# Designing an antibody against a DUF3168 domain-containing protein

How can an antibody grip a surface where hydrophobic side chains lie among charged and polar ones? The site on this DUF3168 domain-containing protein from Anaerotignum is largely helical and mixes leucines and isoleucines with lysines, aspartates and serine. A binder has to cover nonpolar surface without stranding polar groups away from water.

Target sequence: MLQNDLYQLLAKTGLDVYFYQTEEPVSPPYVVYLRDGTASWGSDDRNFIRKDSYIVEFYSVKQDAENQGKIETLLDSAGINYTTVESYLQDEGLYMVAFYFDIVRKV

Starting antibody Fv: VH: EVQLVESGAEVKKPGSSVKVSCKASGDTFSNNYYSWVRQAPGQGLEWMGGIVVILDTANYAQKFQGRVTITADESTSTAYMELSSLRSEDTAVYYCARVEFYITGSGDLTVAMGVWGQGTTVTVSS VL: QSALTQPASVSGSLGQSVTISCTGSSSDVGDDLGVSWYQQHPGKAPNLMIYDTNRASGVSNRFSGSKSGNTASLTISGLQAEDEADYYCSSLIKGKGFVFGGGTKLTVL

Predicted starting complex, target first:
């Protein structure tokens, strides 16, 4: 349930969304997300900042600008800055677009 | 059906701050994105910022960066907007709105402010 | 609030049609400007009419939205007295968040 927060946001795209990995073979297109890391730090006055790093992976059989665009619209509407890495997964026969972003908040 | 009810009118002196509340009735406050939009007398609508409640992540229009703080309290289903260092030009009606996500007829995702509060009049006078 | 440009006012006679434009700079919006349209009567909160080119729930089919390049348009056919209001377009602009046009006052003659 830890990642339920991002699941609810990603589900607004209407795409199938899975945390960390799929348990069974699933039909593209779909989204897999995970939290890549968490960092915390503070100043002398004990103000703490928490940074959670996420990877959102979009999988498709062909390049799919329409569904990729839904993820981009969602992140843009939330004011989230992201970078992307695109790959073709030869063994799986799938394109993958990975979105990397951080969520930073004061604790 | 979601309704957004804002706090009452405020009269403030320059240099002070104001905090406007927006209580959502209905379900699923935590799953939604709430925006703040203001309108000075006789002027147009101006987006100030918003918050994705479940991520506790706010973003702000550049004009207001550093003066506005947007927060949410899940336990009371209430979003807040606080504007500091008030000036007379901050006199306006302040609206909260729920940002909604739509799948268009072409299959694209689009966003719009589908539900609006009634507005809170803030007057800044010396 | 200059990223989206609307005419300050438009007018039309009962039963006729009017069109309100919303134009973005190509650097901010590219070639596919999708906007939402809001109607605001005096003293009232804005009300969503159109998202992209689709009518919001409960909105009369006299209201229609269209877009081409960096311009979106709201067309109101069969003008009625209650259509007299202010109309705003809005778009999500990457790097800036939501932006509203300056608004258009519709007068029904």

Numbering is sequential along each chain and follows no antibody convention. All structures and changes in binding described here are computed predictions, untested by experiment. Each design is compared with the template, the best design so far.

## Design 1: heavy-chain A112V

Heavy-chain Ala112, in CDR-H3, has no lasting contact with the target. Valine is favored by the calculation and enters the template. It makes no lasting contact either, but heavy-chain Asn59 now meets target Ala78, and heavy-chain Ile103 meets target Lys70. The branched side chain may act indirectly, by adjusting the loop.

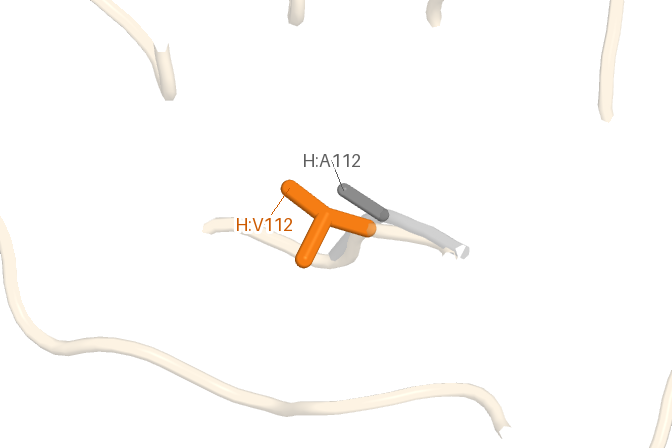
Heavy-chain A112V, with the old side chain gray and the new one orange; target residues, blue in close-ups, are too distant to appear here. Throughout, dashed lines are the polar contacts of just the one model drawn; some don't hold up in repeat predictions, and the text doesn't count them.

## Design 2: heavy-chain D108I

In CDR-H3, heavy-chain Asp108 lies near target Glu66, another negative charge. Isoleucine is predicted to impair binding greatly, and the antibody cannot be placed reliably. Removing a repulsion would be expected to help, so the contacts do not explain this result.

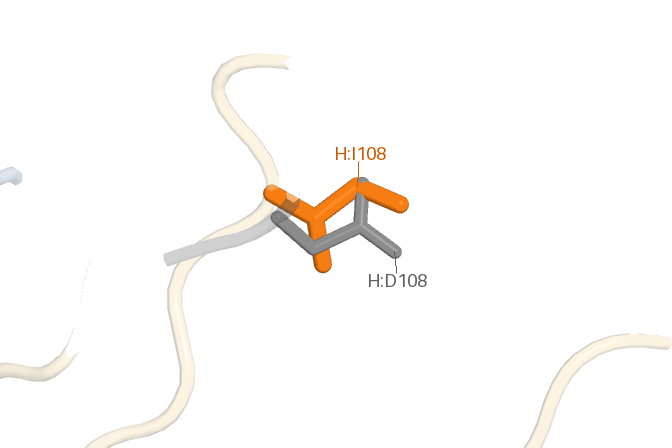
Heavy-chain D108I, with the template superposed on the new pose and no target residue near enough to draw.

## Design 3: heavy-chain T57Y

Heavy-chain Thr57, in CDR-H2, only grazes target Ile103. The tyrosine design is superior by the score and becomes the template. Tyr57 rests against target Ile80 and Ile103, while heavy-chain Val52 gains contact with target Leu9. The ring probably covers a hydrophobic patch that threonine is too short to reach fully.

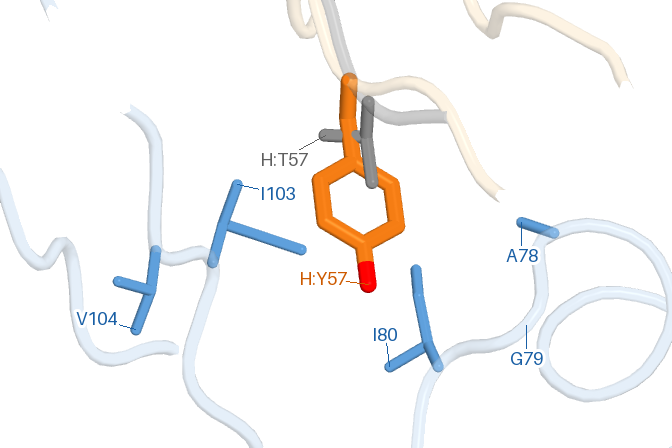
Heavy-chain T57Y beside target Ala78, Gly79, Ile80, Ile103 and Val104.

## Design 4: light-chain F98W

Light-chain Phe98, in CDR-L3, brushes target Ser77. Tryptophan leaves predicted binding about the same and is not kept. The larger ring still only brushes Ser77, so its extra surface apparently goes unused.

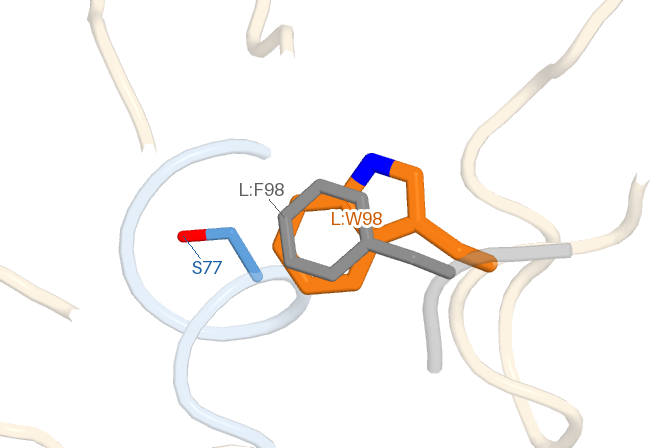
Light-chain F98W with target Ser77.

## Design 5: heavy-chain Y33D and I54V, light-chain G34S

Heavy-chain Tyr33 (CDR-H1) lies against target Ser77 and hydrogen-bonds to its backbone. Heavy-chain Ile54 (CDR-H2) touches target Asp5, while light-chain Gly34 (CDR-L1) has no persistent partner. The combination is strongly disfavored by the calculation and gives no dependable pose. Exchanging an aromatic ring for a charge that needs water may be costly, but this design cannot separate the mutations.

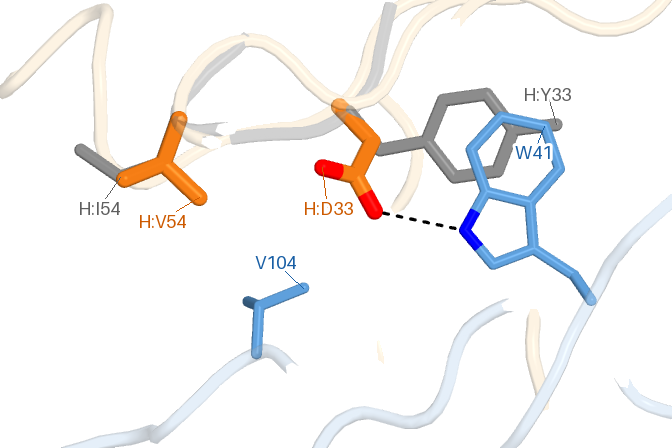
Heavy-chain Y33D and I54V near target Trp41 and Val104, with the template overlaid on the new pose.

## Design 6: heavy-chain Y33L and V99L, light-chain N54D

Heavy-chain Tyr33 contacts target Ser77 through packing and a backbone hydrogen bond. Neither heavy-chain Val99 (CDR-H3) nor light-chain Asn54 (CDR-L2) holds a target contact. Together these mutations are predicted to improve binding greatly, and all three enter the template.

Leu33 gives up the hydrogen bond and nestles against target Leu9, Lys12 and Ala78. Leu99 just reaches target Ser77, and light-chain Asp54 has no steady partner. Heavy-chain Leu55 gains a backbone hydrogen bond to target Arg105, while heavy-chain Asn59 loses target Ala78. Leucine's fit against nonpolar surface, including the carbon stem of lysine, is a plausible cause, though no mutation is tested alone.

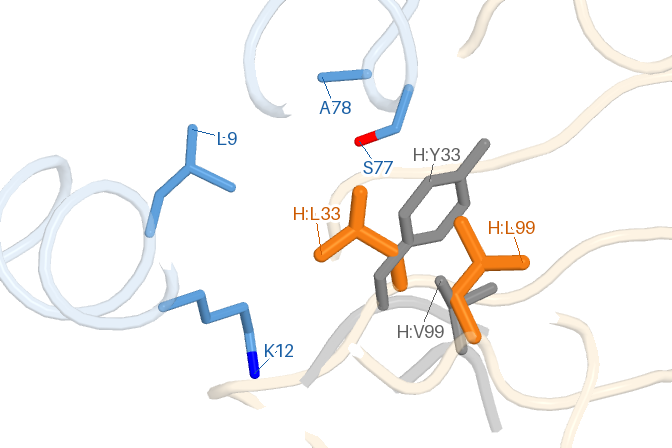
Heavy-chain Y33L and V99L with target Leu9, Lys12, Ser77 and Ala78.

## Design 7: heavy-chain D108N and L109A, light-chain F98H

Heavy-chain Leu109, in CDR-H3, leans on target Lys70 and Thr73. Heavy-chain Asp108 grazes target Glu66, as light-chain Phe98 does target Ser77. The design is far inferior by the score. Ala109 keeps both neighbors and His98 still skims Ser77, but Asn108 has no stable contact, and heavy-chain Leu55 and Asp56 lose their links to target Arg105. Alanine's smaller surface may contribute, although the mutations are confounded.

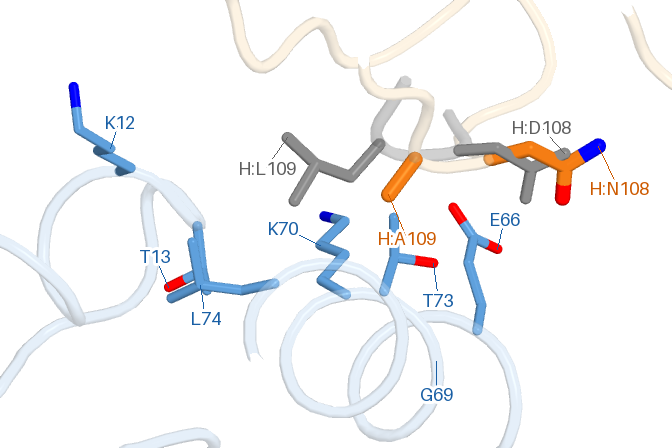
Heavy-chain L109A and D108N with target residues including Glu66, Lys70, Thr73 and Leu74.

## Design 8: heavy-chain I54V

Heavy-chain Ile54 sits against target Asp5 and Gln8. The calculation has no clear preference when it becomes valine, so isoleucine stays. Val54 retains only Asp5, and the hydrogen bond from heavy-chain Leu55 to target Arg105 disappears. Neither lost contact appears essential.

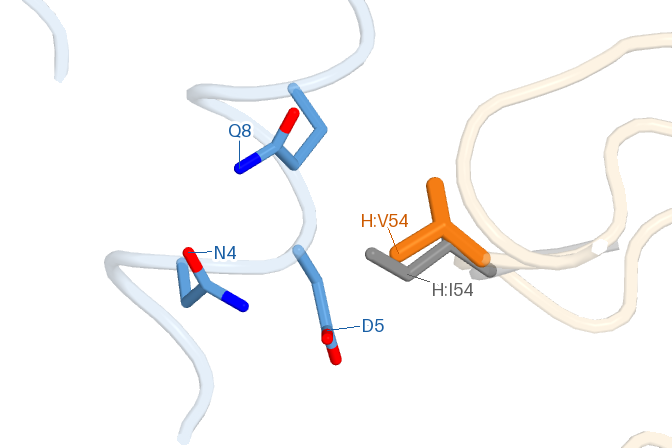
Heavy-chain I54V beside target Asn4, Asp5 and Gln8.

## Design 9: heavy-chain F101W

The ring of heavy-chain Phe101, in CDR-H3, contacts target Lys12 and Leu74. Tryptophan is disfavored by the calculation. It keeps both partners and adds packing and a hydrogen bond with target Ser77, while heavy-chain Asp56 loses target Arg105. The bulkier ring may disturb the wider fit, so a local gain in contacts need not benefit the whole interface.

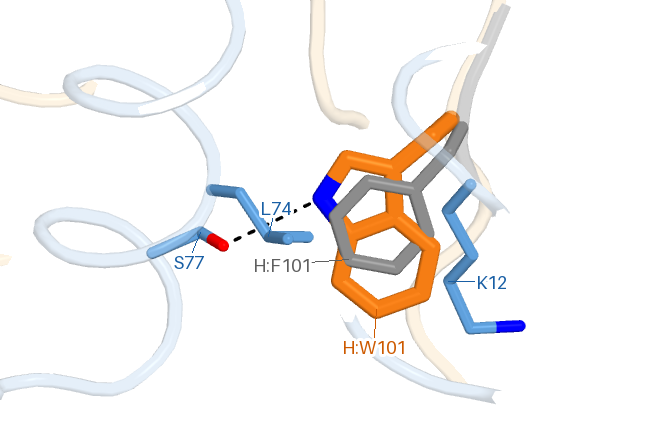
Heavy-chain F101W with target Lys12, Leu74 and Ser77.

## Design 10: heavy-chain L109G

This mutation removes the side chain with which heavy-chain Leu109 covers target Lys70 and Thr73. It is predicted to impair binding severely, and no trustworthy pose emerges. Lost nonpolar packing is a likely reason, and glycine may also loosen the loop.

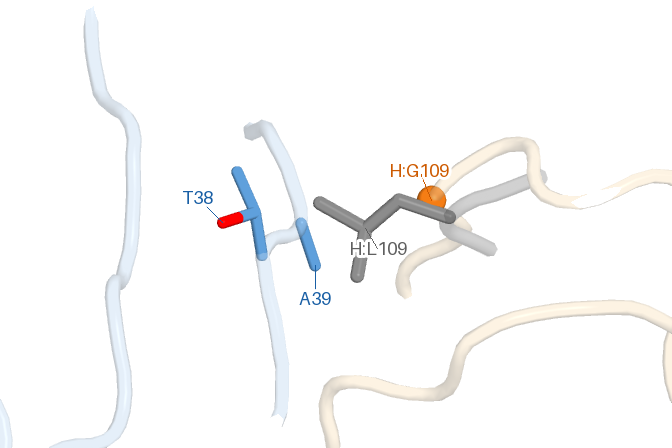
Heavy-chain L109G near target Thr38 and Ala39, with the template superposed on the new pose.

## Design 11: light-chain F98Y

Light-chain Phe98, in marginal contact with target Ser77, receives a hydroxyl group. By the score the design is about level with the template, which is retained. Tyr98 remains marginal, and heavy-chain Asp56 loses target Arg105. The hydroxyl seems to find no useful partner.

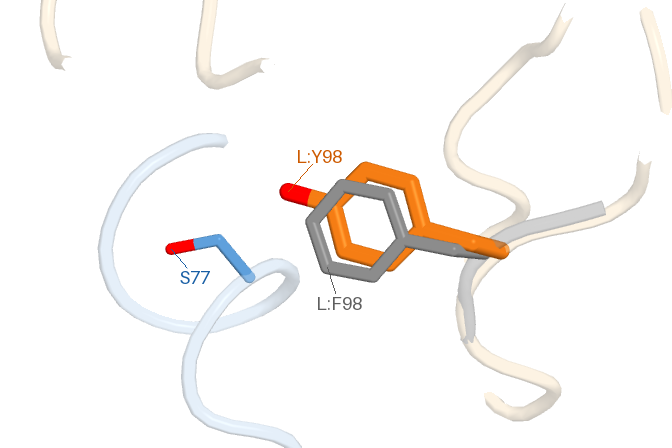
Light-chain F98Y beside target Ser77.

## Design 12: heavy-chain L55D

Heavy-chain Leu55, in CDR-H2, fits against target Asp5, Leu6 and Ile103, and its backbone hydrogen-bonds to target Arg105. Aspartate is heavily disfavored by the calculation, and the pose becomes uncertain. In the template's arrangement, a carboxylate here would face hydrophobic residues and another acid, probably paying for both dehydration and repulsion.

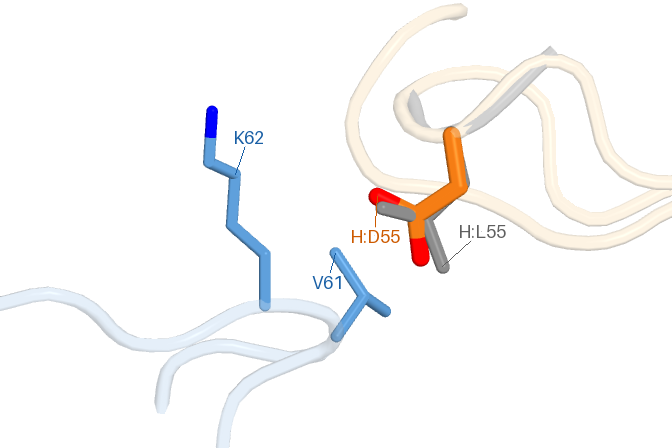
Heavy-chain L55D near target Val61 and Lys62, with the template overlaid on the new pose.

## Design 13: heavy-chain D56W and V111Y, light-chain K94F

Heavy-chain Asp56 (CDR-H2) touches target Arg105, and heavy-chain Val111 (CDR-H3) touches target Ser77. Light-chain Lys94 (CDR-L3) forms a salt bridge with target Asp76. With aromatic rings at all three positions, the design is far inferior by the score and lacks a reliable pose. Crowding or loss of the salt bridge could be responsible.

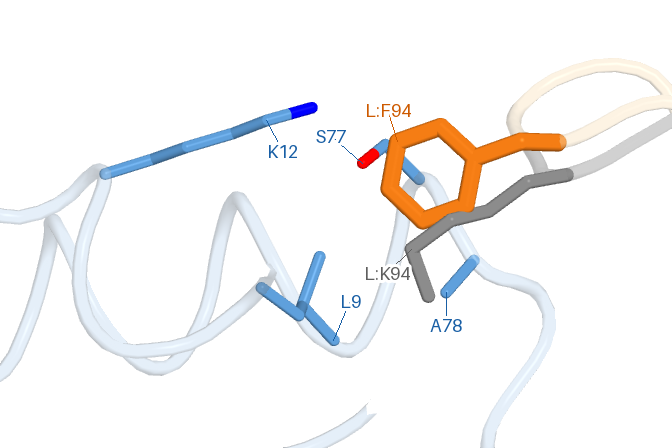
Light-chain K94F near target Leu9, Lys12, Ser77 and Ala78, with the template superposed on the new pose.

## Design 14: heavy-chain L33H, L99R and D108S

Heavy-chain Leu33 contacts target Leu9, Lys12 and Ala78, while heavy-chain Leu99 and Asp108 skim target Ser77 and Glu66, respectively. Predicted binding is essentially unchanged, and the template stands.

His33 only grazes target Leu9, Lys12 and Leu74, Arg99 hydrogen-bonds to the backbone of target Ser77, and Ser108 has no lasting contact. Heavy-chain Asn59 regains target Ala78 as heavy-chain Asp56 loses target Arg105. The new hydrogen bond may offset the looser packing.

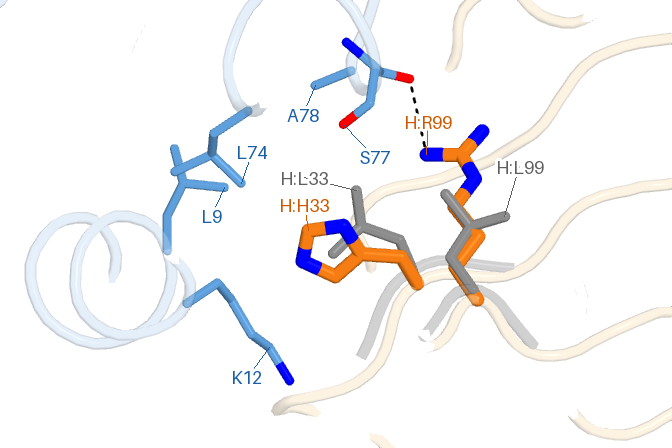
Heavy-chain L33H and L99R with target Leu9, Lys12, Leu74, Ser77 and Ala78.

## Design 15: heavy-chain D56G and L99Y, light-chain F98W

Heavy-chain Asp56 rests on target Arg105, while heavy-chain Leu99 and light-chain Phe98 both brush target Ser77. The set is neither favored nor disfavored by the calculation and is not adopted. Gly56 scarcely reaches Arg105, Tyr99 still brushes Ser77, and Trp98 has no steady contact. These side chains seem peripheral.

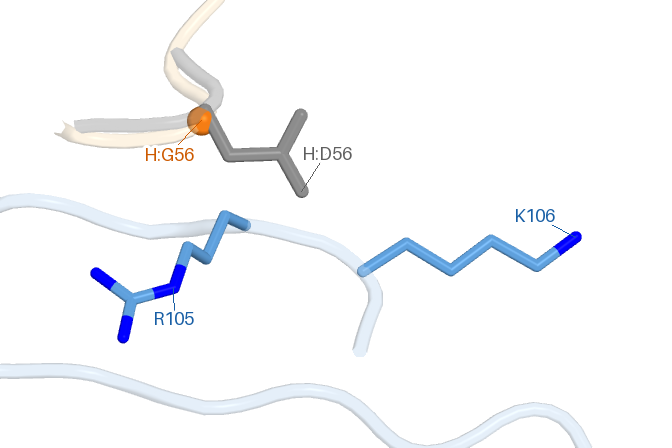
Heavy-chain D56G beside target Arg105 and Lys106.

## Design 16: heavy-chain N31D, L33I and D108Y

Heavy-chain Asn31 (CDR-H1) touches target Gln8 and hydrogen-bonds through its backbone to target Lys12. Heavy-chain Leu33 contacts target Leu9, Lys12 and Ala78, and heavy-chain Asp108 grazes target Glu66. The design is comparable by the score, leaving the template unchanged.

Asp31 preserves both interactions, as a backbone bond needs no particular side chain. Ile33 loses only Lys12, Tyr108 settles against Glu66, and heavy-chain Leu109 gains target Thr13. Small gains and losses may cancel.

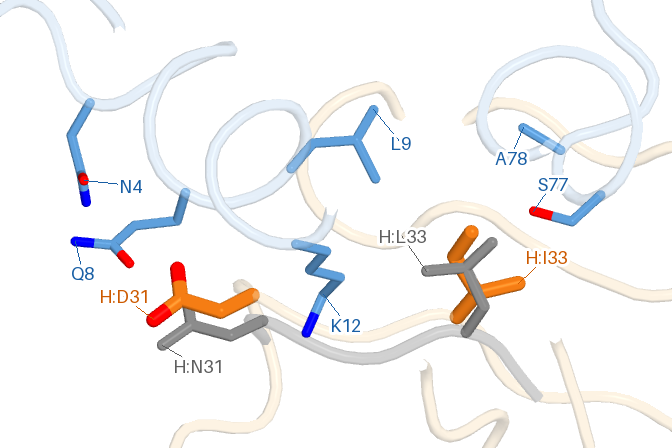
Heavy-chain L33I and N31D with target residues including Gln8, Leu9, Lys12 and Ala78.

## Design 17: heavy-chain L109H

Histidine replaces heavy-chain Leu109, which lies on target Lys70 and Thr73. The mutation is predicted to impair binding greatly and leaves no credible pose. A flat, polar ring is presumably a poor substitute for leucine, suggesting that bulk alone is insufficient here.

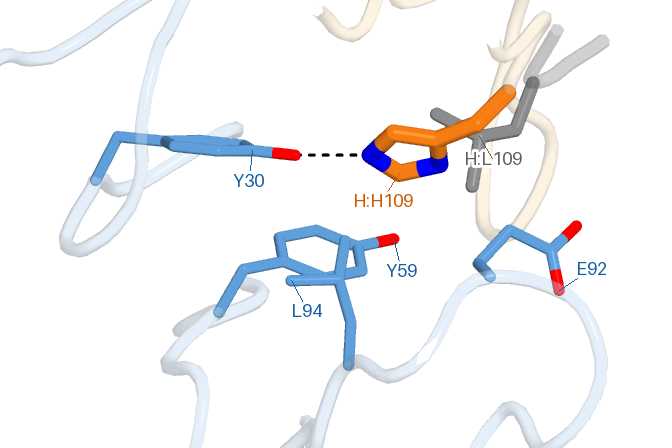
Heavy-chain L109H near target Tyr30, Tyr59, Glu92 and Leu94, with the template overlaid on the new pose.

## The final template and what the target wants

Design 6 is the best overall and is far superior to the starting antibody by the score. It carries heavy-chain Y33L, T57Y, V99L and A112V with light-chain N54D, and its interface is modelled with confidence.

Final sequence: VH: EVQLVESGAEVKKPGSSVKVSCKASGDTFSNNLYSWVRQAPGQGLEWMGGIVVILDYANYAQKFQGRVTITADESTSTAYMELSSLRSEDTAVYYCARLEFYITGSGDLTVVMGVWGQGTTVTVSS VL: QSALTQPASVSGSLGQSVTISCTGSSSDVGDDLGVSWYQQHPGKAPNLMIYDTDRASGVSNRFSGSKSGNTASLTISGLQAEDEADYYCSSLIKGKGFVFGGGTKLTVL

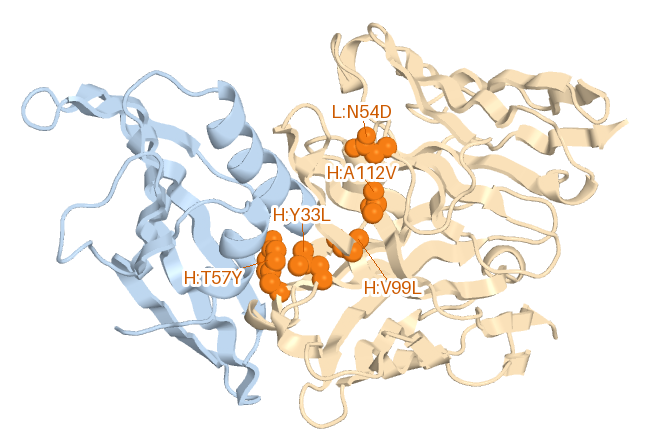
The final complex, with the target pale blue, the antibody pale orange and the side chains that differ from the start as orange spheres.

The predictions favor an interface carried mainly by hydrophobic heavy-chain residues. Leu55 covers target Leu6 and Ile103, Tyr57 reaches target Ile80 and Ile103, Phe101 meets target Lys12 and Leu74, and Leu109 lies on target Lys70 and Thr73. An aliphatic residue at heavy-chain position 33 joins Val52 over target Leu9 and Ala78, although its support comes only from combined mutations. Valine is preferred to alanine at heavy-chain position 112, apparently indirectly.

Polar contacts complete the modelled interface: heavy-chain Tyr57 hydrogen-bonds to the backbone of target Gly79, the backbone of heavy-chain Asn31 engages target Lys12, and light-chain Lys94 pairs with target Asp76. Light-chain position 98 tolerates tyrosine or tryptophan, and heavy-chain positions 54, 56 and 99 accept some variation without predicted gain.

On the heavy chain, the predictions argue against an acid at 55, tryptophan at 101, isoleucine at 108, and a small or polar residue at 109. They favor nonpolar side chains sized to the patch they cover.